# Mutating an antibody Fv against an ArsR family regulator

The target was an ArsR family transcriptional regulator from Thermoprotei.

Target sequence: MVLKISKSNILKIILDELEEAGGAMRDKDLFEILRRDIPDLSMKEFIRYLLILEFNGCIDVSTIGENLRAVNLIKKCQEKEESSSEEES

Starting Fv, numbered sequentially along each chain: VH: EVQLQQSGAELVRAGSSVKMSCKASGYTFTSFEINWVKQRPGQGLEWIGYIYPGSGRTKYNEKFKGKTTLTVDKSSSTAYMQLRSLTSEDSAVYFCARGFEQVFARVFLYWGQGTTLTVSS VL: DISMTQGTSSLSARLGDRVTISCRASQDIYNYVNWYQQKPDGTVSLLIYYNKNLQSGVPSRFSGSGSGTDYSLTISTLEQEDIATYFCQQDDNFPVTFGGGTKLEIK

The two are predicted to dock like this:
Amino acid sequence: MVLKISKSNILKIILDELEEAGGAMRDKDLFEILRRDIPDLSMKEFIRYLLILEFNGCIDVSTIGENLRAVNLIKKCQEKEESSSEEES
Amino acid sequence: EVQLQQSGAELVRAGSSVKMSCKASGYTFTSFEINWVKQRPGQGLEWIGYIYPGSGRTKYNEKFKGKTTLTVDKSSSTAYMQLRSLTSEDSAVYFCARGFEQVFARVFLYWGQGTTLTVSS
Amino acid sequence: DISMTQGTSSLSARLGDRVTISCRASQDIYNYVNWYQQKPDGTVSLLIYYNKNLQSGVPSRFSGSGSGTDYSLTISTLEQEDIATYFCQQDDNFPVTFGGGTKLEIK
Repeated sequence: MVLKISKSNILKIILDELEEAGGAMRDKDLFEILRRDIPDLSMKEFIRYLLILEFNGCIDVSTIGENLRAVNLIKKCQEKEESSSEEES
Repeated sequence: EVQLQQSGAELVRAGSSVKMSCKASGYTFTSFEINWVKQRPGQGLEWIGYIYPGSGRTKYNEKFKGKTTLTVDKSSSTAYMQLRSLTSEDSAVYFCARGFEQVFARVFLYWGQGTTLTVSS
Repeated sequence: DISMTQGTSSLSARLGDRVTISCRASQDIYNYVNWYQQKPDGTVSLLIYYNKNLQSGVPSRFSGSGSGTDYSLTISTLEQEDIATYFCQQDDNFPVTFGGGTKLEIK
């Protein structure tokens, strides 16, 4: 795919990935997933996207160990972002 | 209780393919990675890769990219691993495994019982 | 790839002994080390995760220690049921890698 991914689309991808993972994910795992679609995504940009989502009340980022942070989906935002899946087909 | 039930032992000829299964129960299948691990007789453990059942997303150890294909069937909560172009080096016990939490996805608390693959010449 | 080296492939000890199994990573892994026990019947169980956290149901005689590249699993008082092979594993970076295992036997 050669489509340019907008910032708002990246935020949606983050929320979709968290939902697919059952509502929680290690920050490093989420970053790695995003880099599959956005190979030049920097850690600074990734952190900024997390801050935007946290500021808007869609996620919570908590430190649970040295270099270990959990990214948690907020339930109301999860319900807003829910879409059909393969099982709907 | 979380359970991973793997398919039975396989005896196959070199050059052929095999597909083994890992049926999950006791949790929301689409919310956790299923990881696959190889253990050759008397040897250590090698991580093969994972699949997220919700999206079908995979990640493979580079050693196994041309050898393996990971898939899922969401309706039966079953993960599959196909091995192709079998050689004697593929004779091993293969485990499926799940992390204990999404944040600890590769901290393998739950293991299948293993599927023994024997490749004959 | 991060290699995980268990320097001892086989270890014999007496009941009641304090046993330490070492594991060295090829680079810092920031406590992302997990320890597994594989019984002779092939059953694999998680013992310790994130270096120092004892998994629920695992006897308190098991403990993890270390930092940086050097990590250890300790059994404070060896029991008969501890006959098994022990693996360290890192999950700091992909690919996930395991140590070669240490087979523990009781004299």

All structures and effects on binding were computed, and none was measured.

## Design 1: VH S55T + VH R106S

VH S55, in CDR-H2, grazed target E20. VH R106, in CDR-H3, formed a salt bridge with target D29 while lying near the like-charged R26.

The predicted effect was negative, and the starting Fv remained the incumbent. Neither new residue held a steady target contact. Losing the salt bridge may have outweighed any relief from repulsion, though the mutations were not separated.

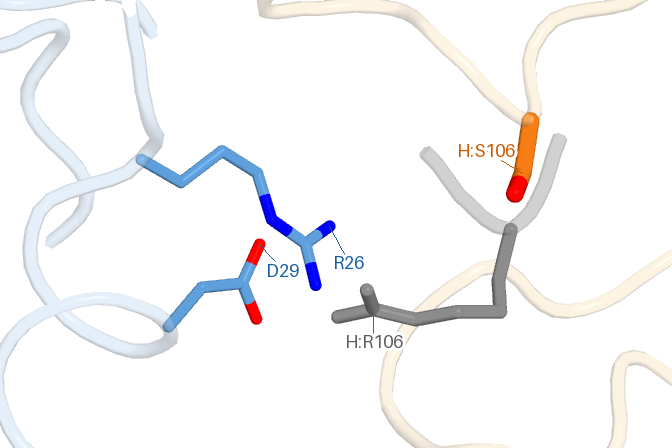
VH R106S beside target R26 and D29, with the old side chain gray, the new one orange and target residues blue. Here and below, any dashes link polar atoms that lie close in one sampled model; the text goes by what most predictions agree on, which may be fewer bonds.

## Design 2: VL D92Y

VL D92, in CDR-L3, held target K28 through a salt bridge and a backbone hydrogen bond.

The modelled interface improved, making this the incumbent. The tyrosine lay against K28, and VH V103 gained a backbone hydrogen bond to target R26. Lysine has a long hydrocarbon stem, and covering it with a ring may have been worth more than pairing with its charge.

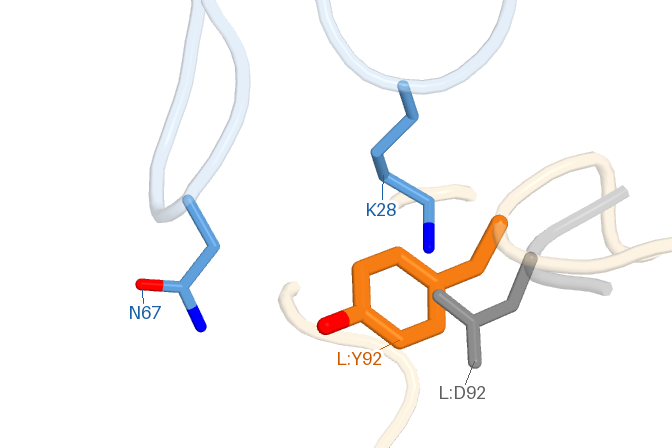
VL D92Y with target K28 and N67.

## Design 3: VH R106N

This mutation changed only VH R106, the salt-bridge partner of target D29.

It was predicted to weaken binding greatly, so design 2 stayed. Asparagine made no lasting target contact, and the bond from VH V103 to target R26 disappeared. New hydrogen bonds from VH Y52 to the target backbone at E20 and G22 did not compensate. Asparagine probably lacked the reach and charge to engage D29.

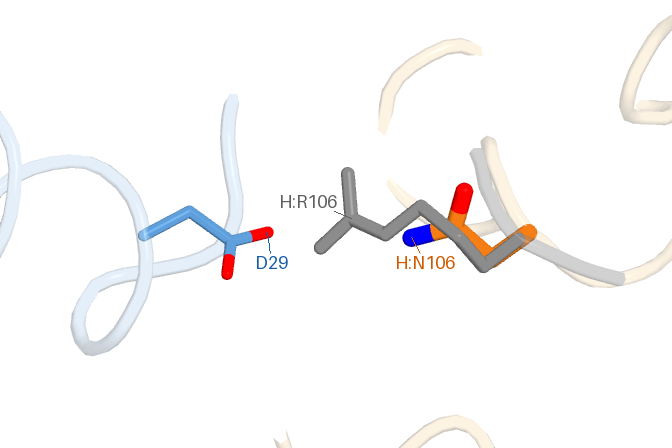
VH R106N with target D29.

## Design 4: VH F104E

VH F104, in CDR-H3, rested against I64 on a target strand.

The predicted effect was strongly negative, and the incumbent was kept. The complex could not be modelled reliably. A carboxylate was probably a poor substitute for a broad nonpolar ring beside isoleucine.

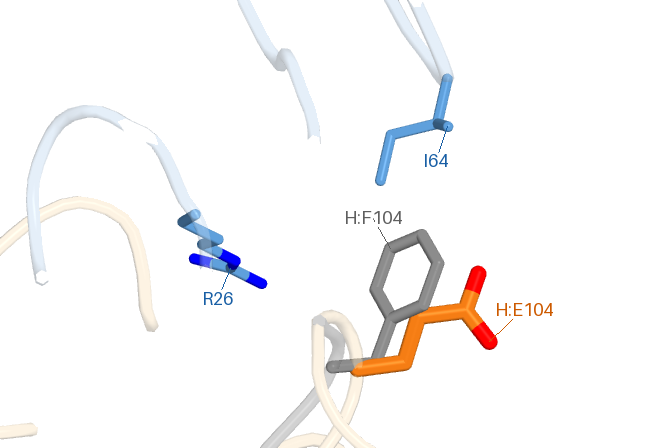
VH F104E with target R26 and I64.

## Design 5: VH Q102R + VH R106H

VH Q102, in CDR-H3, lay against target G22 and A24 and hydrogen-bonded to the G22 backbone. VH R106 paired with target D29.

The modelled interface deteriorated sharply, leaving design 2 in place. No dependable binding arrangement emerged. Histidine, shorter than arginine and mostly neutral, might alone explain this, so the effect of VH Q102R remained unknown.

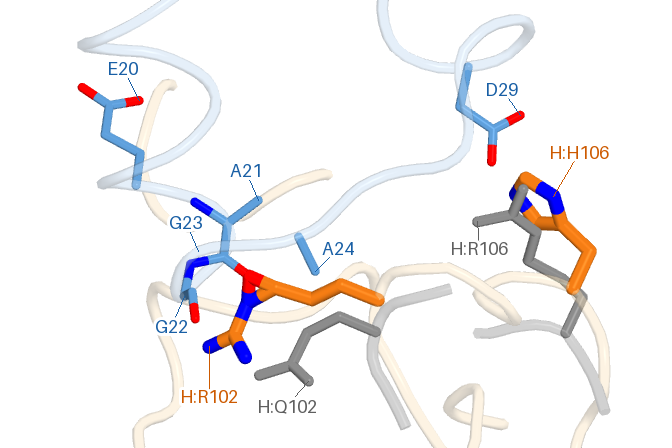
VH Q102R + VH R106H with target E20 through A24 and D29.

## Design 6: VH V103D

VH V103, in CDR-H3, nestled against target A24, M25, I64 and A70, and its backbone hydrogen-bonded to R26.

Binding was predicted to weaken markedly, and the incumbent held. The Fv's placement became uncertain. Burying aspartate among these nonpolar strand residues would likely strip water from its charge at considerable cost.

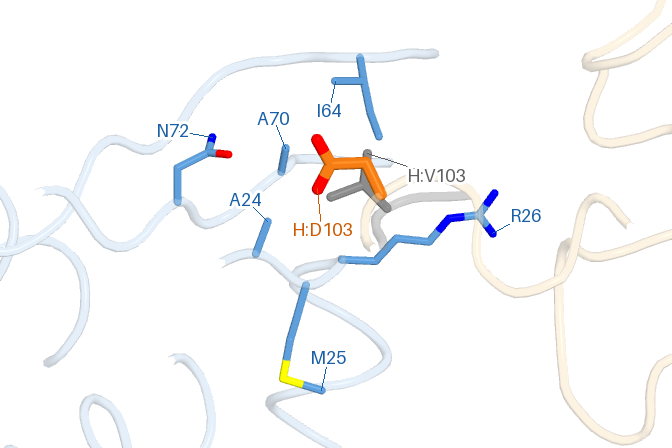
VH V103D laid onto the earlier design's pose, with target A24, M25, R26, I64, A70 and N72.

## Design 7: VH G54Y + VH V107I

VH G54, in CDR-H2, had no steady target contact, while VH V107, in CDR-H3, brushed target R26.

Together the mutations had a large negative predicted effect and were dropped. The tyrosine found no partner, and the isoleucine only skimmed target L68. The Fv shifted, bringing VH V103 and VH F104 against target R26 but breaking the salt bridge from VH R57 to target E17. Added bulk at either position may have caused the movement.

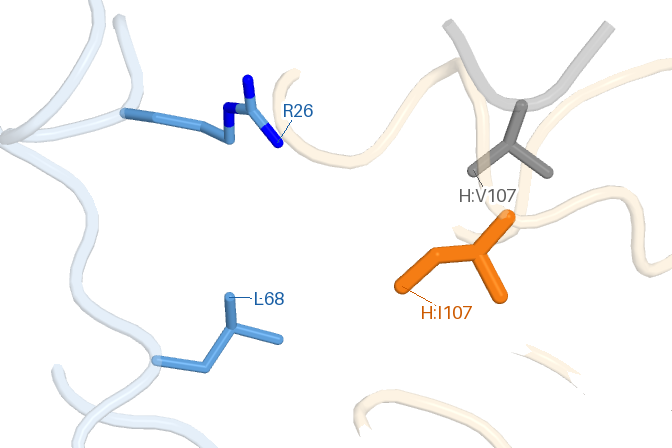
VH V107I with target R26 and L68.

## Design 8: VH R106N + VL Y30G

VH R106 bridged to target D29, and VL Y30, in CDR-L1, lightly touched the target loop at E66 and N67.

The pair was predicted to weaken binding substantially, so design 2 continued. The model gave no trustworthy complex. VH R106N had already been costly alone, which left the glycine's contribution unclear.

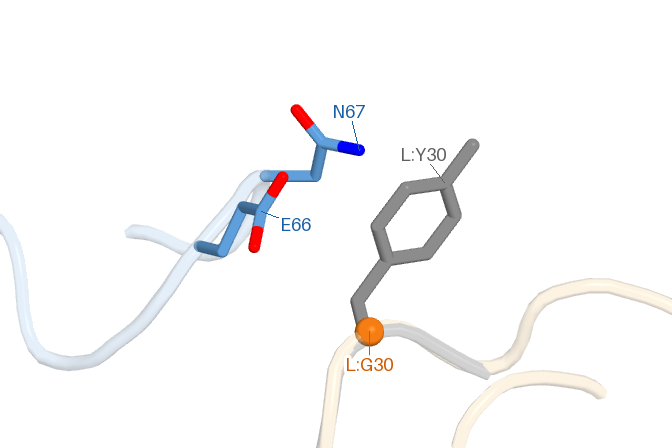
VL Y30G laid onto the earlier design's pose, with target E66 and N67.

## Design 9: VH V103D + VL Y30L

VH V103 sat on the target's nonpolar patch of A24, M25, I64 and A70, while VL Y30 skirted E66 and N67.

The modelled interface deteriorated severely, and neither mutation was kept. As with VH V103D alone, the docking was unreliable. The aspartate was probably enough to explain this, so little was learned about the leucine.

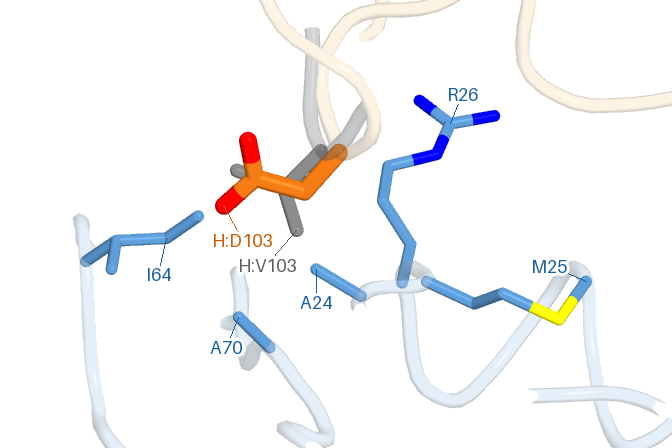
VH V103D with target A24, M25, R26, I64 and A70.

## Design 10: VH R106K + VL F94P

VH R106 paired with target D29, and VL F94, in CDR-L3, made glancing contact with target D29 and E32.

The predicted effect was heavily negative, and design 2 remained the incumbent. Neither replacement kept a steady contact. Lysine preserved the charge but not the salt bridge, hinting that arginine's reach and forked tip mattered. Proline could also have distorted CDR-L3.

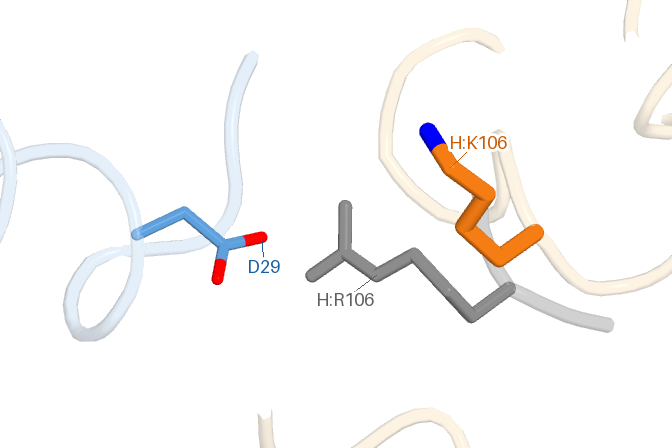
VH R106K with target D29.

## Design 11: VH F100L + VL Y30Q

VH F100, in CDR-H3, did not steadily touch the target. VL Y30 only grazed target E66 and N67.

This combination was predicted to strengthen binding, and both mutations entered the new incumbent. The leucine also made no steady contact, but glutamine settled against target N67, perhaps suiting that polar loop better than a bulky ring.

Elsewhere, VH Y52 gained hydrogen bonds to the target backbone at E20 and G22, and VH R57 formed a salt bridge with E20. Hydrogen bonds from VH V103 to target R26 and from VL Y50 to target E66 were lost. Neither mutation could be credited alone.

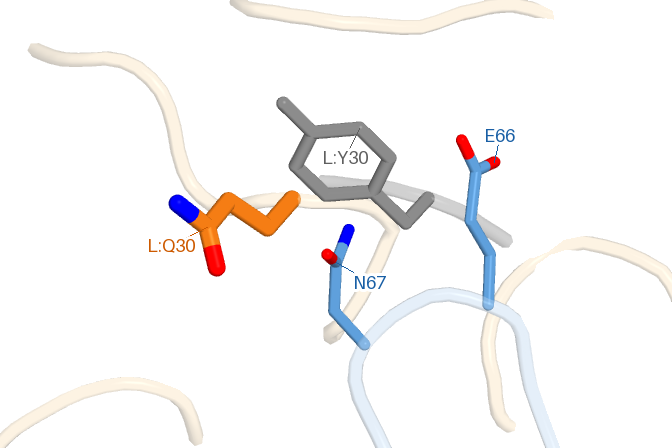
VL Y30Q with target E66 and N67.

## Design 12: VH F104L

In the incumbent, VH F104 covered target I64 and L68.

The modelled interface deteriorated considerably, so design 11 stayed. Leucine scarcely reached either residue, and contacts from VH Q102 to target A24, VH V103 to R26 and VL Q30 to N67 fell away. Taken with VH F104E, this suggested that the site needed the ring's size and shape as well as nonpolar character.

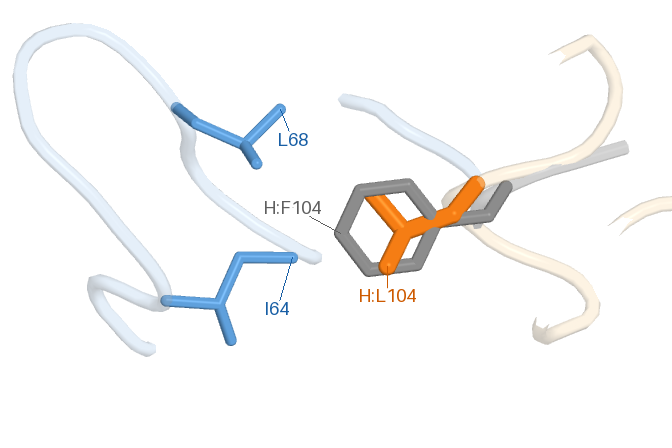
VH F104L with target I64 and L68.

## Design 13: VL Q30E + VL D91Y

VL Q30 lay against target N67. VL D91, in CDR-L3, held target R26 through a salt bridge and a backbone hydrogen bond.

The pair had a strongly negative predicted effect and was discarded. No credible complex was obtained. Removing the charge partner of R26 was a plausible cause, as was placing glutamate near target E66.

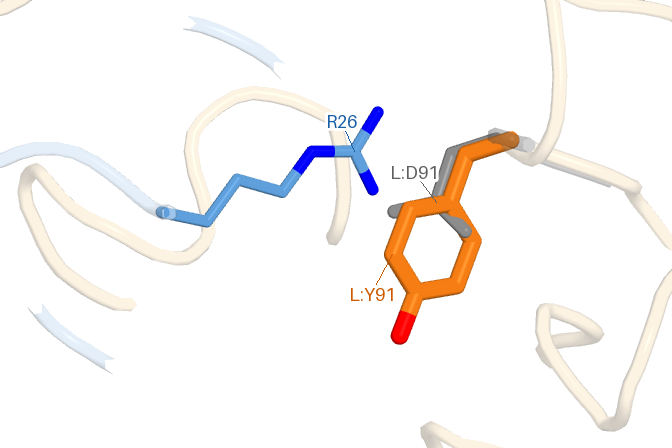
VL D91Y laid onto the earlier design's pose, with target R26.

## Design 14: VL Y50H

VL Y50, in CDR-L2, leaned on target G65 and L68 and hydrogen-bonded to the N67 backbone.

The mutation was predicted to weaken binding greatly, and design 11 held. Histidine kept only a faint contact with L68. VL Q30 gained a hydrogen bond to N67, but VH Y52 and VH R57 lost their bonds around target E20. The smaller ring probably could not both cover the surface and reach the backbone.

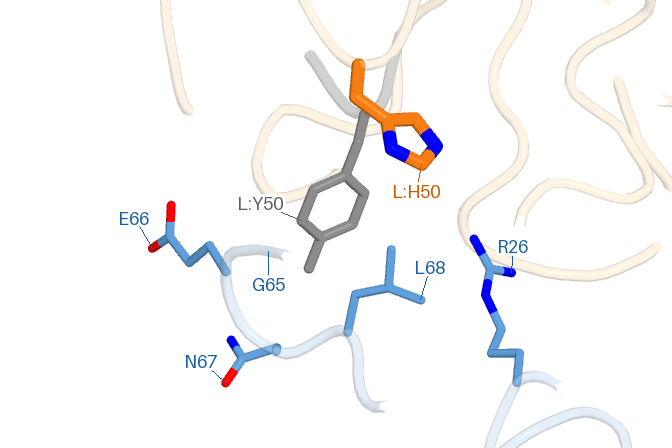
VL Y50H with target R26, G65, E66, N67 and L68.

## Design 15: VH Y52R + VL K52S

VH Y52, in CDR-H2, rested on target E20 and A21 and hydrogen-bonded to the backbone from E20 through G22. VL K52, in CDR-L2, had no steady target contact.

The predicted effect was positive, and this design became the incumbent. Arginine still lay against E20 and A21 but traded the backbone bonds for a salt bridge with E20, while VH Q102 gained contact with target G22. The serine engaged nothing steadily. Charge pairing with the acidic helix was the likelier explanation, although the arginine was never tested alone.

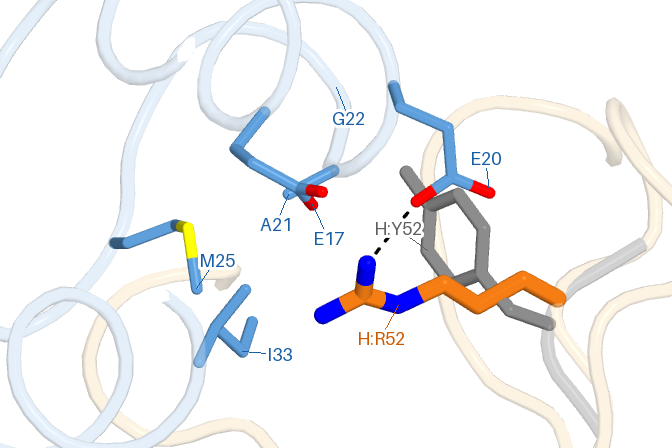
VH Y52R with target E17, E20, A21, G22, M25 and I33.

## Design 16: VL Y32D

VL Y32, in CDR-L1, lay against target R26, K28 and L68 and hydrogen-bonded to the N67 backbone.

The modelled interface deteriorated, and the incumbent was retained. Aspartate formed salt bridges with R26 and K28 but gave up the ring's contacts, and VH R57 lost its salt bridge with target E20. As in design 2, covering these basic side chains appeared more valuable than matching their charge.

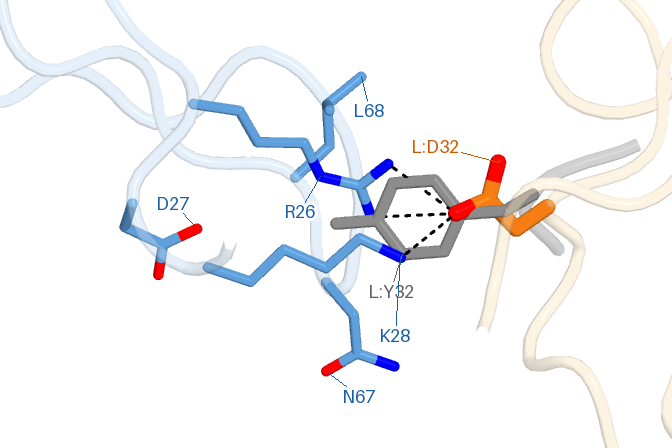
VL Y32D with target R26, D27, K28, N67 and L68.

## What the predictions favor

Design 15 was the best overall, with a confidently modelled interface and predicted binding far stronger than the starting Fv's. It carried VH F100L + VH Y52R + VL Y30Q + VL K52S + VL D92Y.

Final sequences: VH: EVQLQQSGAELVRAGSSVKMSCKASGYTFTSFEINWVKQRPGQGLEWIGYIRPGSGRTKYNEKFKGKTTLTVDKSSSTAYMQLRSLTSEDSAVYFCARGLEQVFARVFLYWGQGTTLTVSS VL: DISMTQGTSSLSARLGDRVTISCRASQDIQNYVNWYQQKPDGTVSLLIYYNSNLQSGVPSRFSGSGSGTDYSLTISTLEQEDIATYFCQQDYNFPVTFGGGTKLEIK

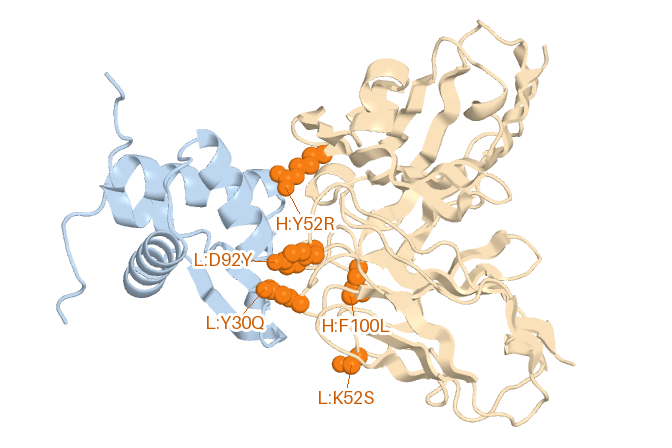
The final complex, with the target pale blue, the Fv pale orange and side chains that differ from the start as orange spheres.

On the target's strands, the predictions favored nonpolar CDR-H3 side chains: valine at VH 103 against A70 and R26, and phenylalanine at VH 104 over I64 and L68. Tyrosines were preferred at VL 50 against G65 and L68, at VL 32 against R26, K28 and L68, and at VL 92 along K28.

Around this core, arginine at VH 106 was favored for target D29. The best model also placed VH R52 and VH R57 against the acidic helix bearing E17 and E20, VL D91 against R26, VH Q102 at G22 and VL Q30 at N67, though none of these was tested alone.

The predictions argued against acids at VH 103 or VH 104, smaller side chains at VH 104 or VL 50, replacing VH R106, and trading a well-seated tyrosine for salt bridges with R26 and K28.